# Substitutions in a minibinder against a Rhodotorula DUF1857 protein

The target was a DUF1857-domain-containing protein from Rhodotorula.

Target sequence: MPAFAATRPVNPPGSSPSLTADQLWAGLGIKARNPQQFVPAITACRVVEETEDKVTRIVRFNDGPEIKEEVHFFPPTIAYFEMSPPSPAPPIRITNLVSYGPPPSHDLLLTFSFAPKLPHLADDEARKLSPEELNDKVGEGVEKAIEVIRDMAREGKL

Starting binder: MSETREKVLEELAEISERAIAEVLSQSKGSDESPAEKKARAREMFEAAVEKKSERFRAEMSDDDFDDLLDEFKDYADFAFVMFKAFEDYF

Predicted complex (target, then binder):
Amino acid sequence: MPAFAATRPVNPPGSSPSLTADQLWAGLGIKARNPQQFVPAITACRVVEETEDKVTRIVRFNDGPEIKEEVHFFPPTIAYFEMSPPSPAPPIRITNLVSYGPPPSHDLLLTFSFAPKLPHLADDEARKLSPEELNDKVGEGVEKAIEVIRDMAREGKL
Amino acid sequence: MSETREKVLEELAEISERAIAEVLSQSKGSDESPAEKKARAREMFEAAVEKKSERFRAEMSDDDFDDLLDEFKDYADFAFVMFKAFEDYF
């Protein structure tokens, strides 16, 4: 069963506007509370508890069951999600991680990770995919989130 | 007791996941609606479970197995929407 993570540059060449780390982090906070814009399969979300460093939400994926998620914030770089799917699926732990590439550019990077497995694949199907194929699929989700946040910045919402 | 229940749940999950993966693979690019695909996956799941039903009921009892199947509906629905979401990226 593959745990997996994919990383994408936040500000690749030609992107506009450039996102700051503060804007990216603010966008991830919006994703935690209103994920529908970021994840098309999520069709409903309600926050049932909120503190400074934690959001508990109930989400629905299309016509599927309601799923409880706890989001733990470790500002300014780590949002940690724990999804509680129906038994017998184990809790799925997802990290949205802000990091930086090597000098001299120190490019701003966003990583999503999934453990103990990607919830999107049967185990047999996951074993058939190369690391490159997994990176393409998971990385599309990272890129989508970045572009949603870039749109928010363009609109002056961050 | 909880170990037997857990093992049967894992078998049901494997049967369900295989049925969903088969339906989604067979219908790739078709005009079939998500609801139609879900119904076909449910039919395949039920047929496969029926073939093993005598064993499951012997391991757990009729009442306990029926209760487990009722609880399993949420997992089956979850697995379908997750795998369908992944298919939509292809």

All structures and binding effects here are computed predictions, not measurements.

## Val81→Ala and Tyr89→Thr

Binder Val81 rested against target Phe61 and Gly64, while Tyr89 grazed target Glu140. Predicted binding was judged better than the starting binder's, and this design became the template. Ala81 kept Phe61, and Thr89 still grazed Glu140. Smaller side chains may have eased the fit, but neither substitution was tested alone.

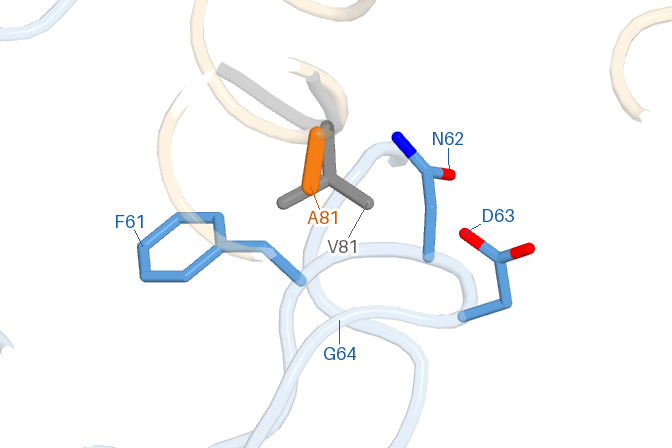
Val81→Ala beside target Phe61 and Gly64, with the old side chain gray, the new one orange and target residues blue. Throughout, dashed lines are the polar contacts of just the one model drawn; some don't hold up in repeat predictions, and the text doesn't count them.

## Phe83→Met, Glu87→Asp and Phe90→Val

Binder Phe83 lay against target His120, Leu121 and Ala122, Glu87 brushed Lys137, and Phe90 met His120 and Lys137. This design was predicted to bind about as strongly as the template, which stayed. Met83 made only light contact and Asp87 still brushed Lys137. Val90 formed a backbone hydrogen bond to target Glu140, perhaps offsetting the lost aromatic packing.

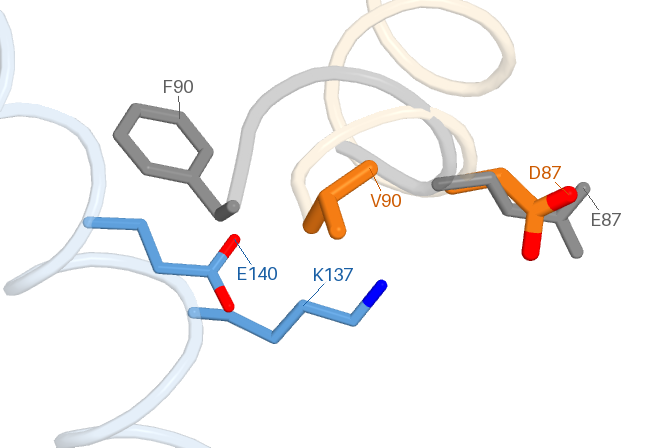
Phe90→Val and Glu87→Asp near target Lys137 and Glu140, with the old binder laid onto the new pose.

## Glu17→Gln and Ala85→Gly

Binder Glu17 skimmed target Ala122 and Asp123, and Ala85 skimmed Ala41 and Asn62. The pair left the modelled hold looser than the template's. Both new residues made only glancing contacts, which explained little, though glycine may have destabilized the binder's third helix.

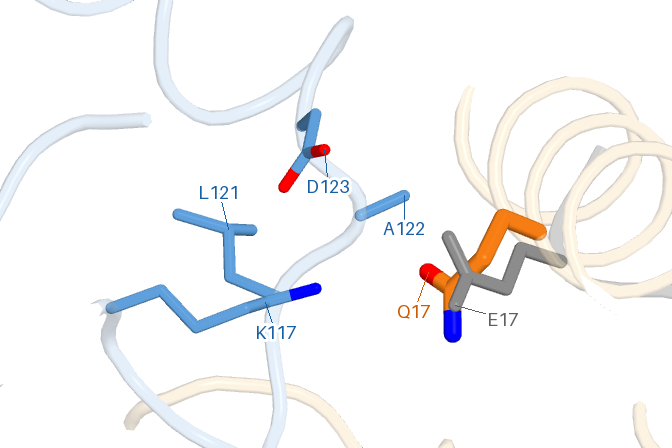
Glu17→Gln near target Lys117, Leu121, Ala122 and Asp123.

## Phe78→Glu and Phe83→Leu

Binder Phe78 sat among target Pro65, Ile67, Met83, Pro85 and Pro86, while Phe83 covered His120 through Ala122. These substitutions seemed to hurt predicted binding badly. No reliable bound arrangement emerged. Burying a charge in the nonpolar patch around binder position 78 was a plausible cause, though Leu83 could have contributed.

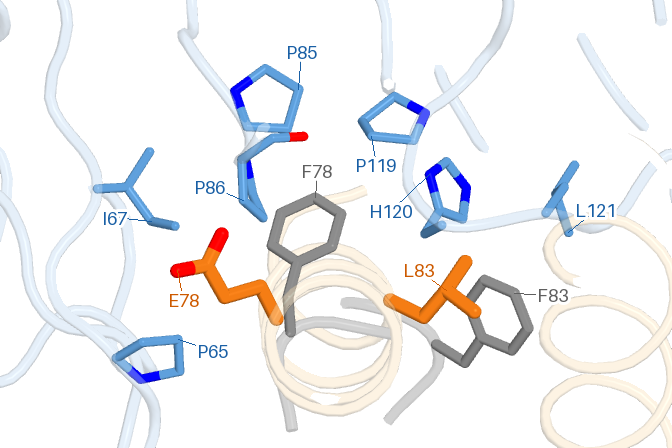
Phe78→Glu and Phe83→Leu with target Pro65, Ile67, Pro85, Pro86 and His120.

## Leu9→Gln

Leu9, in the binder's first helix, leaned on target Pro88. With glutamine there, the computed interaction was essentially undisturbed, and the template stayed. Gln9 reached the same proline, suggesting that this contact did not need a fully nonpolar side chain.

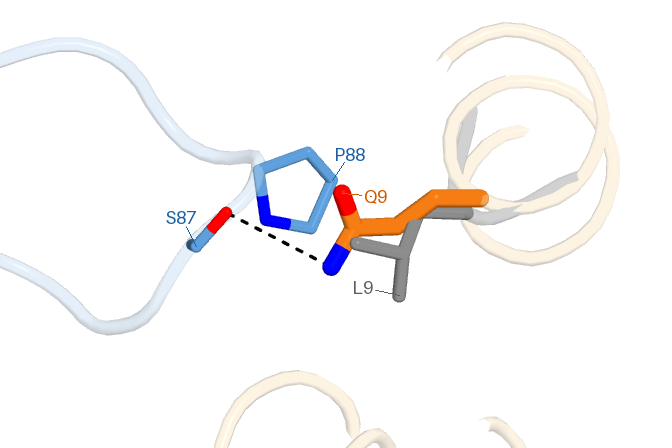
Leu9→Gln beside target Ser87 and Pro88.

## Ala21→Leu, Ala81→Met and Phe90→Ala

Binder Ala21 touched target Glu125, Ala81 touched Phe61, and Phe90 met His120 and Lys137. This design underperformed the template in predicted binding. Leu21 kept Glu125, but Met81 traded Phe61 for Asn62, and Ala90 only brushed Lys137 and Glu140. Either loss of packing could have mattered.

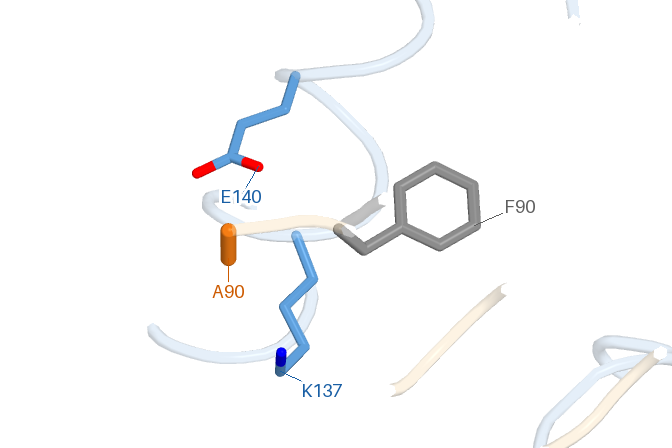
Phe90→Ala near target Lys137 and Glu140, with the old binder laid onto the new pose.

## Leu9→Gln, Asp74→Glu and Phe78→Tyr

Binder Leu9 contacted target Pro88, Asp74 contacted Pro86, and Phe78 filled the patch around Ile67 and Met83. Predicted binding was rated better, making this the new template. Gln9 added a hydrogen bond to target Ser87, the longer Glu74 reached Pro65 as well as Pro86, and Tyr78 kept the ring's partners. Since Gln9 alone had been neutral, the gain probably involved position 74 or 78.

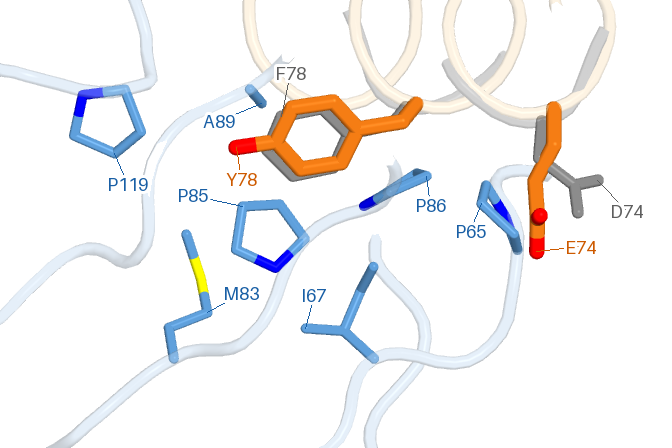
Phe78→Tyr and Asp74→Glu with target Pro65, Ile67, Met83, Pro85 and Pro86.

## Thr89→Pro

Thr89, in the binder's tail, only grazed target Glu140. The proline design was predicted to bind far more strongly and became the template. Pro89 nestled against target Pro40, Glu140 and Lys144. Binder Asp88 gained Pro40 and a backbone hydrogen bond to Lys137, while binder Met82 reached target Met83. Proline restricts the backbone, so it probably held the tail in a shape that suited this surface.

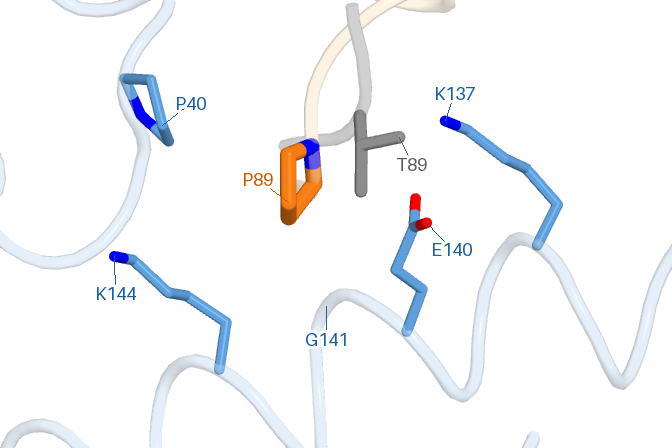
Thr89→Pro among target Pro40, Lys137, Glu140 and Lys144.

## Glu74→Gln and Glu87→Val

Binder Glu74 lay on target Pro65 and Pro86, and Glu87 brushed Lys137. The substitutions left the predicted grip far looser. Gln74 kept both prolines, but Val87 had no lasting partner. Binder Asp88 lost its new contacts, and Met82 lost target Met83. Valine, a poor helix former, may have unsettled the adjoining tail.

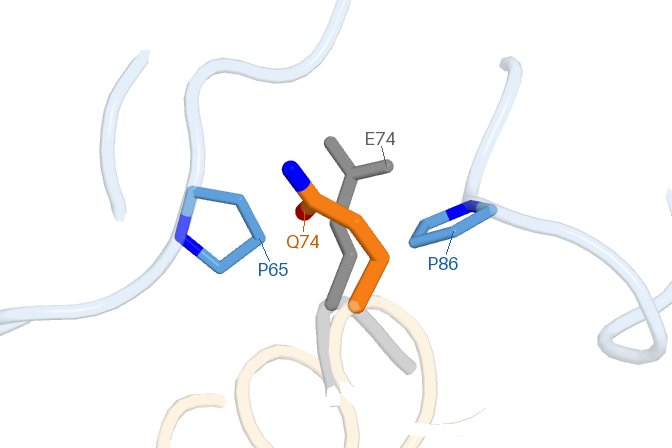
Glu74→Gln beside target Pro65 and Pro86.

## Phe65→Leu

Binder Phe65, in the third helix, had no steady contact with the target. Replacing it appeared to hurt modelled binding severely. Leu65 also stayed clear, yet the same Met82 and Asp88 contacts vanished, while binder Phe72 met target Pro88. The larger ring may have supported the binder's own fold.

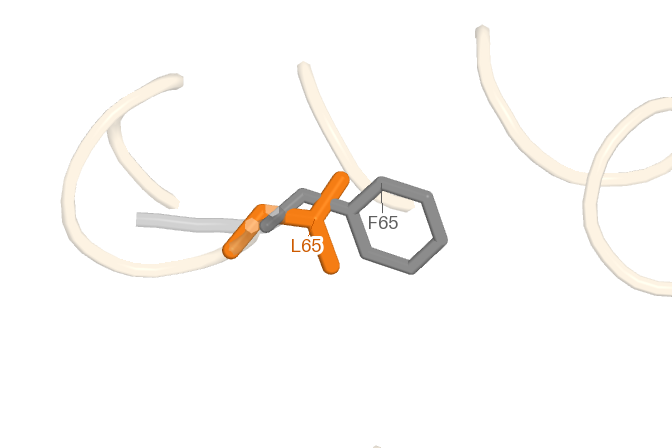
Phe65→Leu, with no target residue close enough to draw.

## Arg5→Gln, Pro34→Lys and Glu87→Asp

Binder Arg5 and Pro34 had no regular target partners, and Glu87 brushed target Lys137. With these substitutions, the predicted interaction was greatly undermined. Lys34 grazed target Asn62, Gln5 and Asp87 made no steady contact, and the same Met82 and Asp88 contacts disappeared. The contacts did not reveal which substitution was responsible.

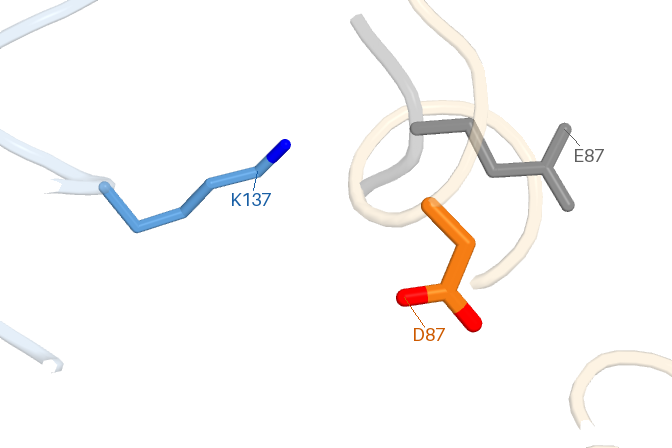
Glu87→Asp near target Lys137.

## Ala79→Arg

Binder Ala79 sat in the third helix without engaging the target. The arginine design fell far short of the template in predicted binding. Arg79 just reached target Ala122. Despite new contacts elsewhere, binder Arg18 lost its salt bridge to target Asp124, Ala21 lost Glu125, and Met82 lost Met83. The bulky side chain probably shifted how the helices sat.

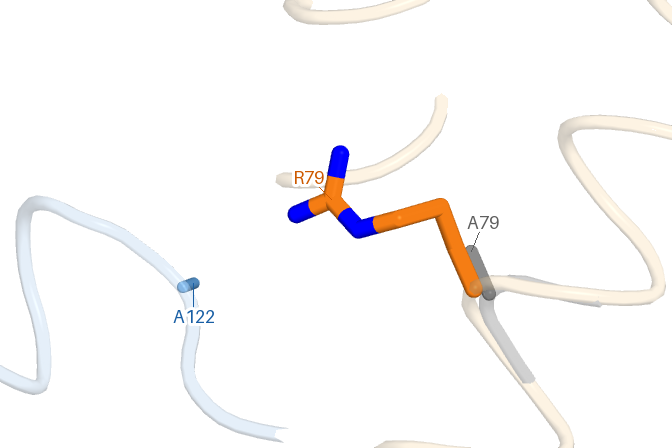
Ala79→Arg near target Ala122.

## Asp64→Glu and Glu71→Met

Neither Asp64 nor Glu71 of the binder consistently touched the target. Predicted binding was judged far worse than the template's. Met71 settled on target Ser87, which binder Tyr75 lost. Binder Ala21 and Met82 also lost contacts, and Glu17 approached the like-charged target Asp123. The added contact may have come at the cost of the overall fit.

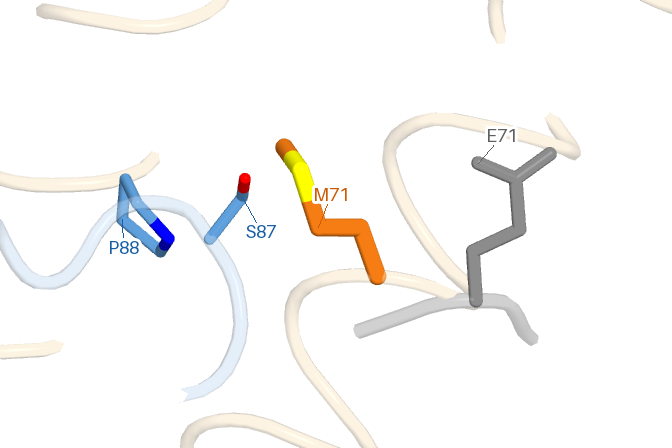
Glu71→Met beside target Ser87 and Pro88.

## Phe86→Arg

Binder Phe86 lay against target His120, Leu121 and Lys137, with a backbone hydrogen bond to that lysine. This design was expected to bind more weakly than the template. Arg86 exchanged those contacts for a salt bridge to target Glu125, and binder Asp88 lost its hydrogen bond. The charge pair apparently could not replace the ring's packing.

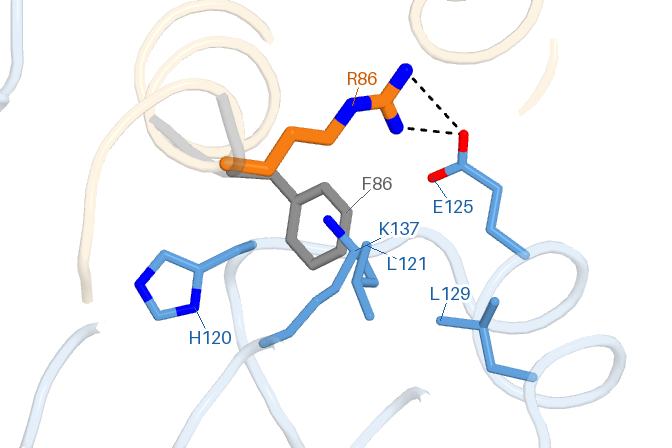
Phe86→Arg among target His120, Leu121, Glu125 and Lys137.

## Asp88→Glu

Binder Asp88 touched target Pro40 and hydrogen-bonded through the backbone to Lys137. Lengthening it left the predicted hold about as it was, and the template stayed. Glu88 kept Pro40 but not the hydrogen bond, and binder Pro89 lost Pro40. Those two lost contacts therefore seemed dispensable here.

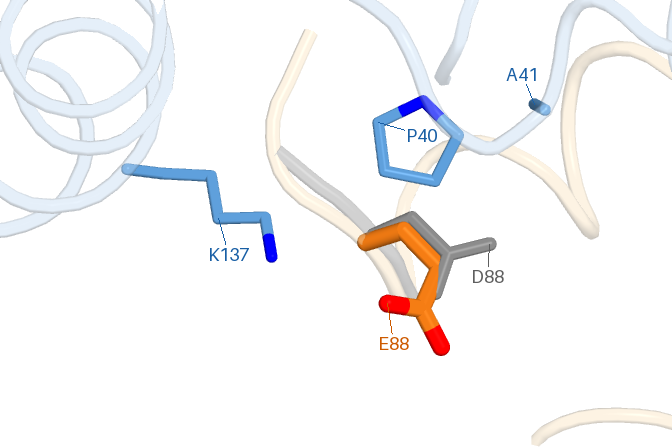
Asp88→Glu near target Pro40, Ala41 and Lys137.

## Lys84→Leu and Phe86→Arg

Binder Lys84 skimmed target Asn62, while Phe86 engaged His120, Leu121 and Lys137. Together the substitutions seemed very damaging to predicted binding. The complex could not be modelled with confidence. Arg86 alone had cost less, so Leu84 probably added to the harm.

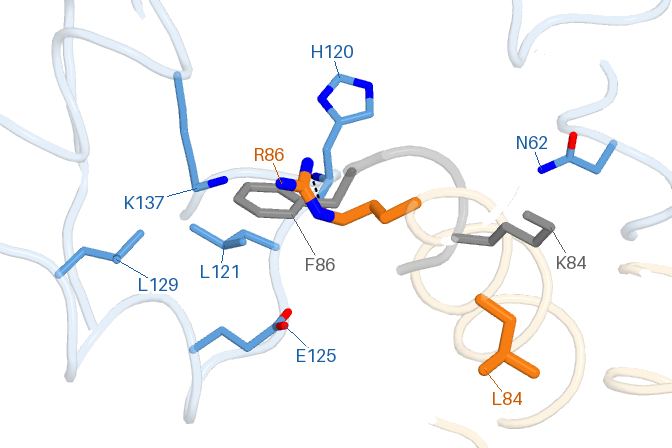
Phe86→Arg and Lys84→Leu with target Asn62, His120, Leu121 and Lys137.

## Ala13→Ser, Phe83→Tyr and Pro89→Ile

Binder Ala13 rested on target Pro88, Phe83 on His120 through Ala122, and Pro89 on Pro40, Glu140 and Lys144. The computed interaction was badly undermined by these substitutions. Tyr83 kept its partners, but Ser13 only grazed Pro88 and Ile89 had no stable contact. Losing the proline was the likeliest cause, given its earlier effect alone.

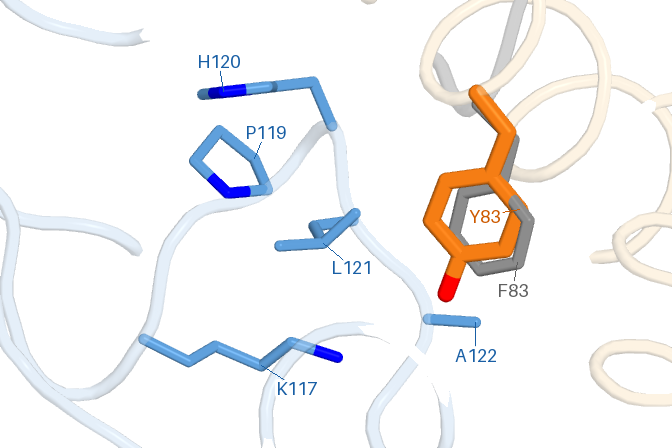
Phe83→Tyr beside target His120, Leu121 and Ala122.

## Phe83→Leu and Phe86→Arg

Binder Phe83 and Phe86 shared target His120 and Leu121, also reaching Ala122 and Lys137 respectively. This design underperformed the template in modelled binding. Leu83 lost His120, Arg86 touched it while pairing with target Glu125, and binder Phe90 lost target Phe114. The drop resembled that from Arg86 alone, hinting that Leu83 cost little and that Glu78 had driven the earlier collapse.

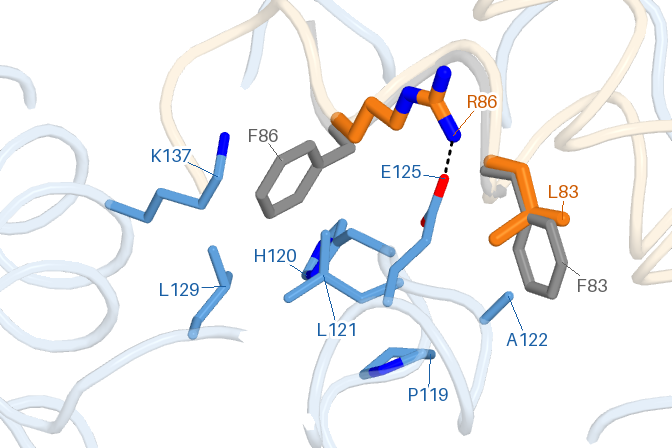
Phe86→Arg and Phe83→Leu among target His120, Leu121, Ala122, Glu125 and Lys137.

## The final design and what the target wants

The best design carried Leu9→Gln, Asp74→Glu, Phe78→Tyr, Val81→Ala and Tyr89→Pro, the last by way of threonine. It was predicted to bind far better than the starting binder, with a confidently modelled interface.

Final binder: MSETREKVQEELAEISERAIAEVLSQSKGSDESPAEKKARAREMFEAAVEKKSERFRAEMSDDDFDDLLDEFKEYADYAFAMFKAFEDPF

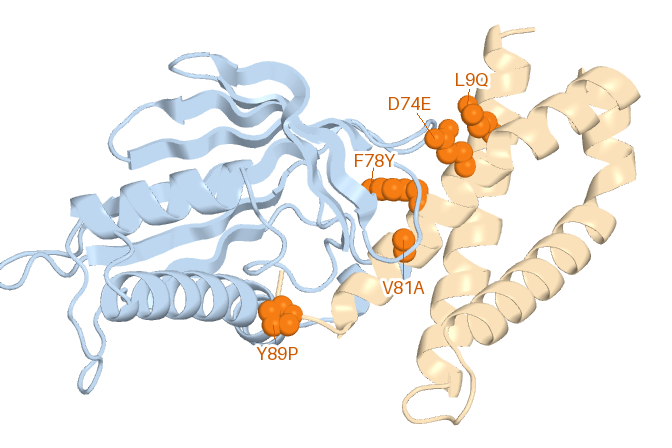
The final complex, with the target pale blue, the binder pale orange and side chains that differ from the start as orange spheres.

The predictions favored an interface carried by the binder's third helix and tail. They favored an aromatic residue at 78 against target Pro65, Ile67, Met83, Pro85 and Pro86, flanked by Glu74 and Tyr75. A small residue at 81 suited target Phe61, which binder Met82 also contacted. Phenylalanine at 86 suited target His120, Leu121 and Lys137, while 83 seemed to tolerate other large nonpolar residues. The clearest single gain came from proline at 89, facing target Pro40, Glu140 and Lys144. Beside it, Phe90 covered target Phe114 and Val138, and position 88 accepted either acidic residue.

The predictions disfavored arginine at binder positions 79 and 86 and, less certainly, a charge at 78 or glycine at 85. They also warned against treating residues outside the interface as free to change, since shrinking binder Phe65 was enough to weaken modelled binding sharply.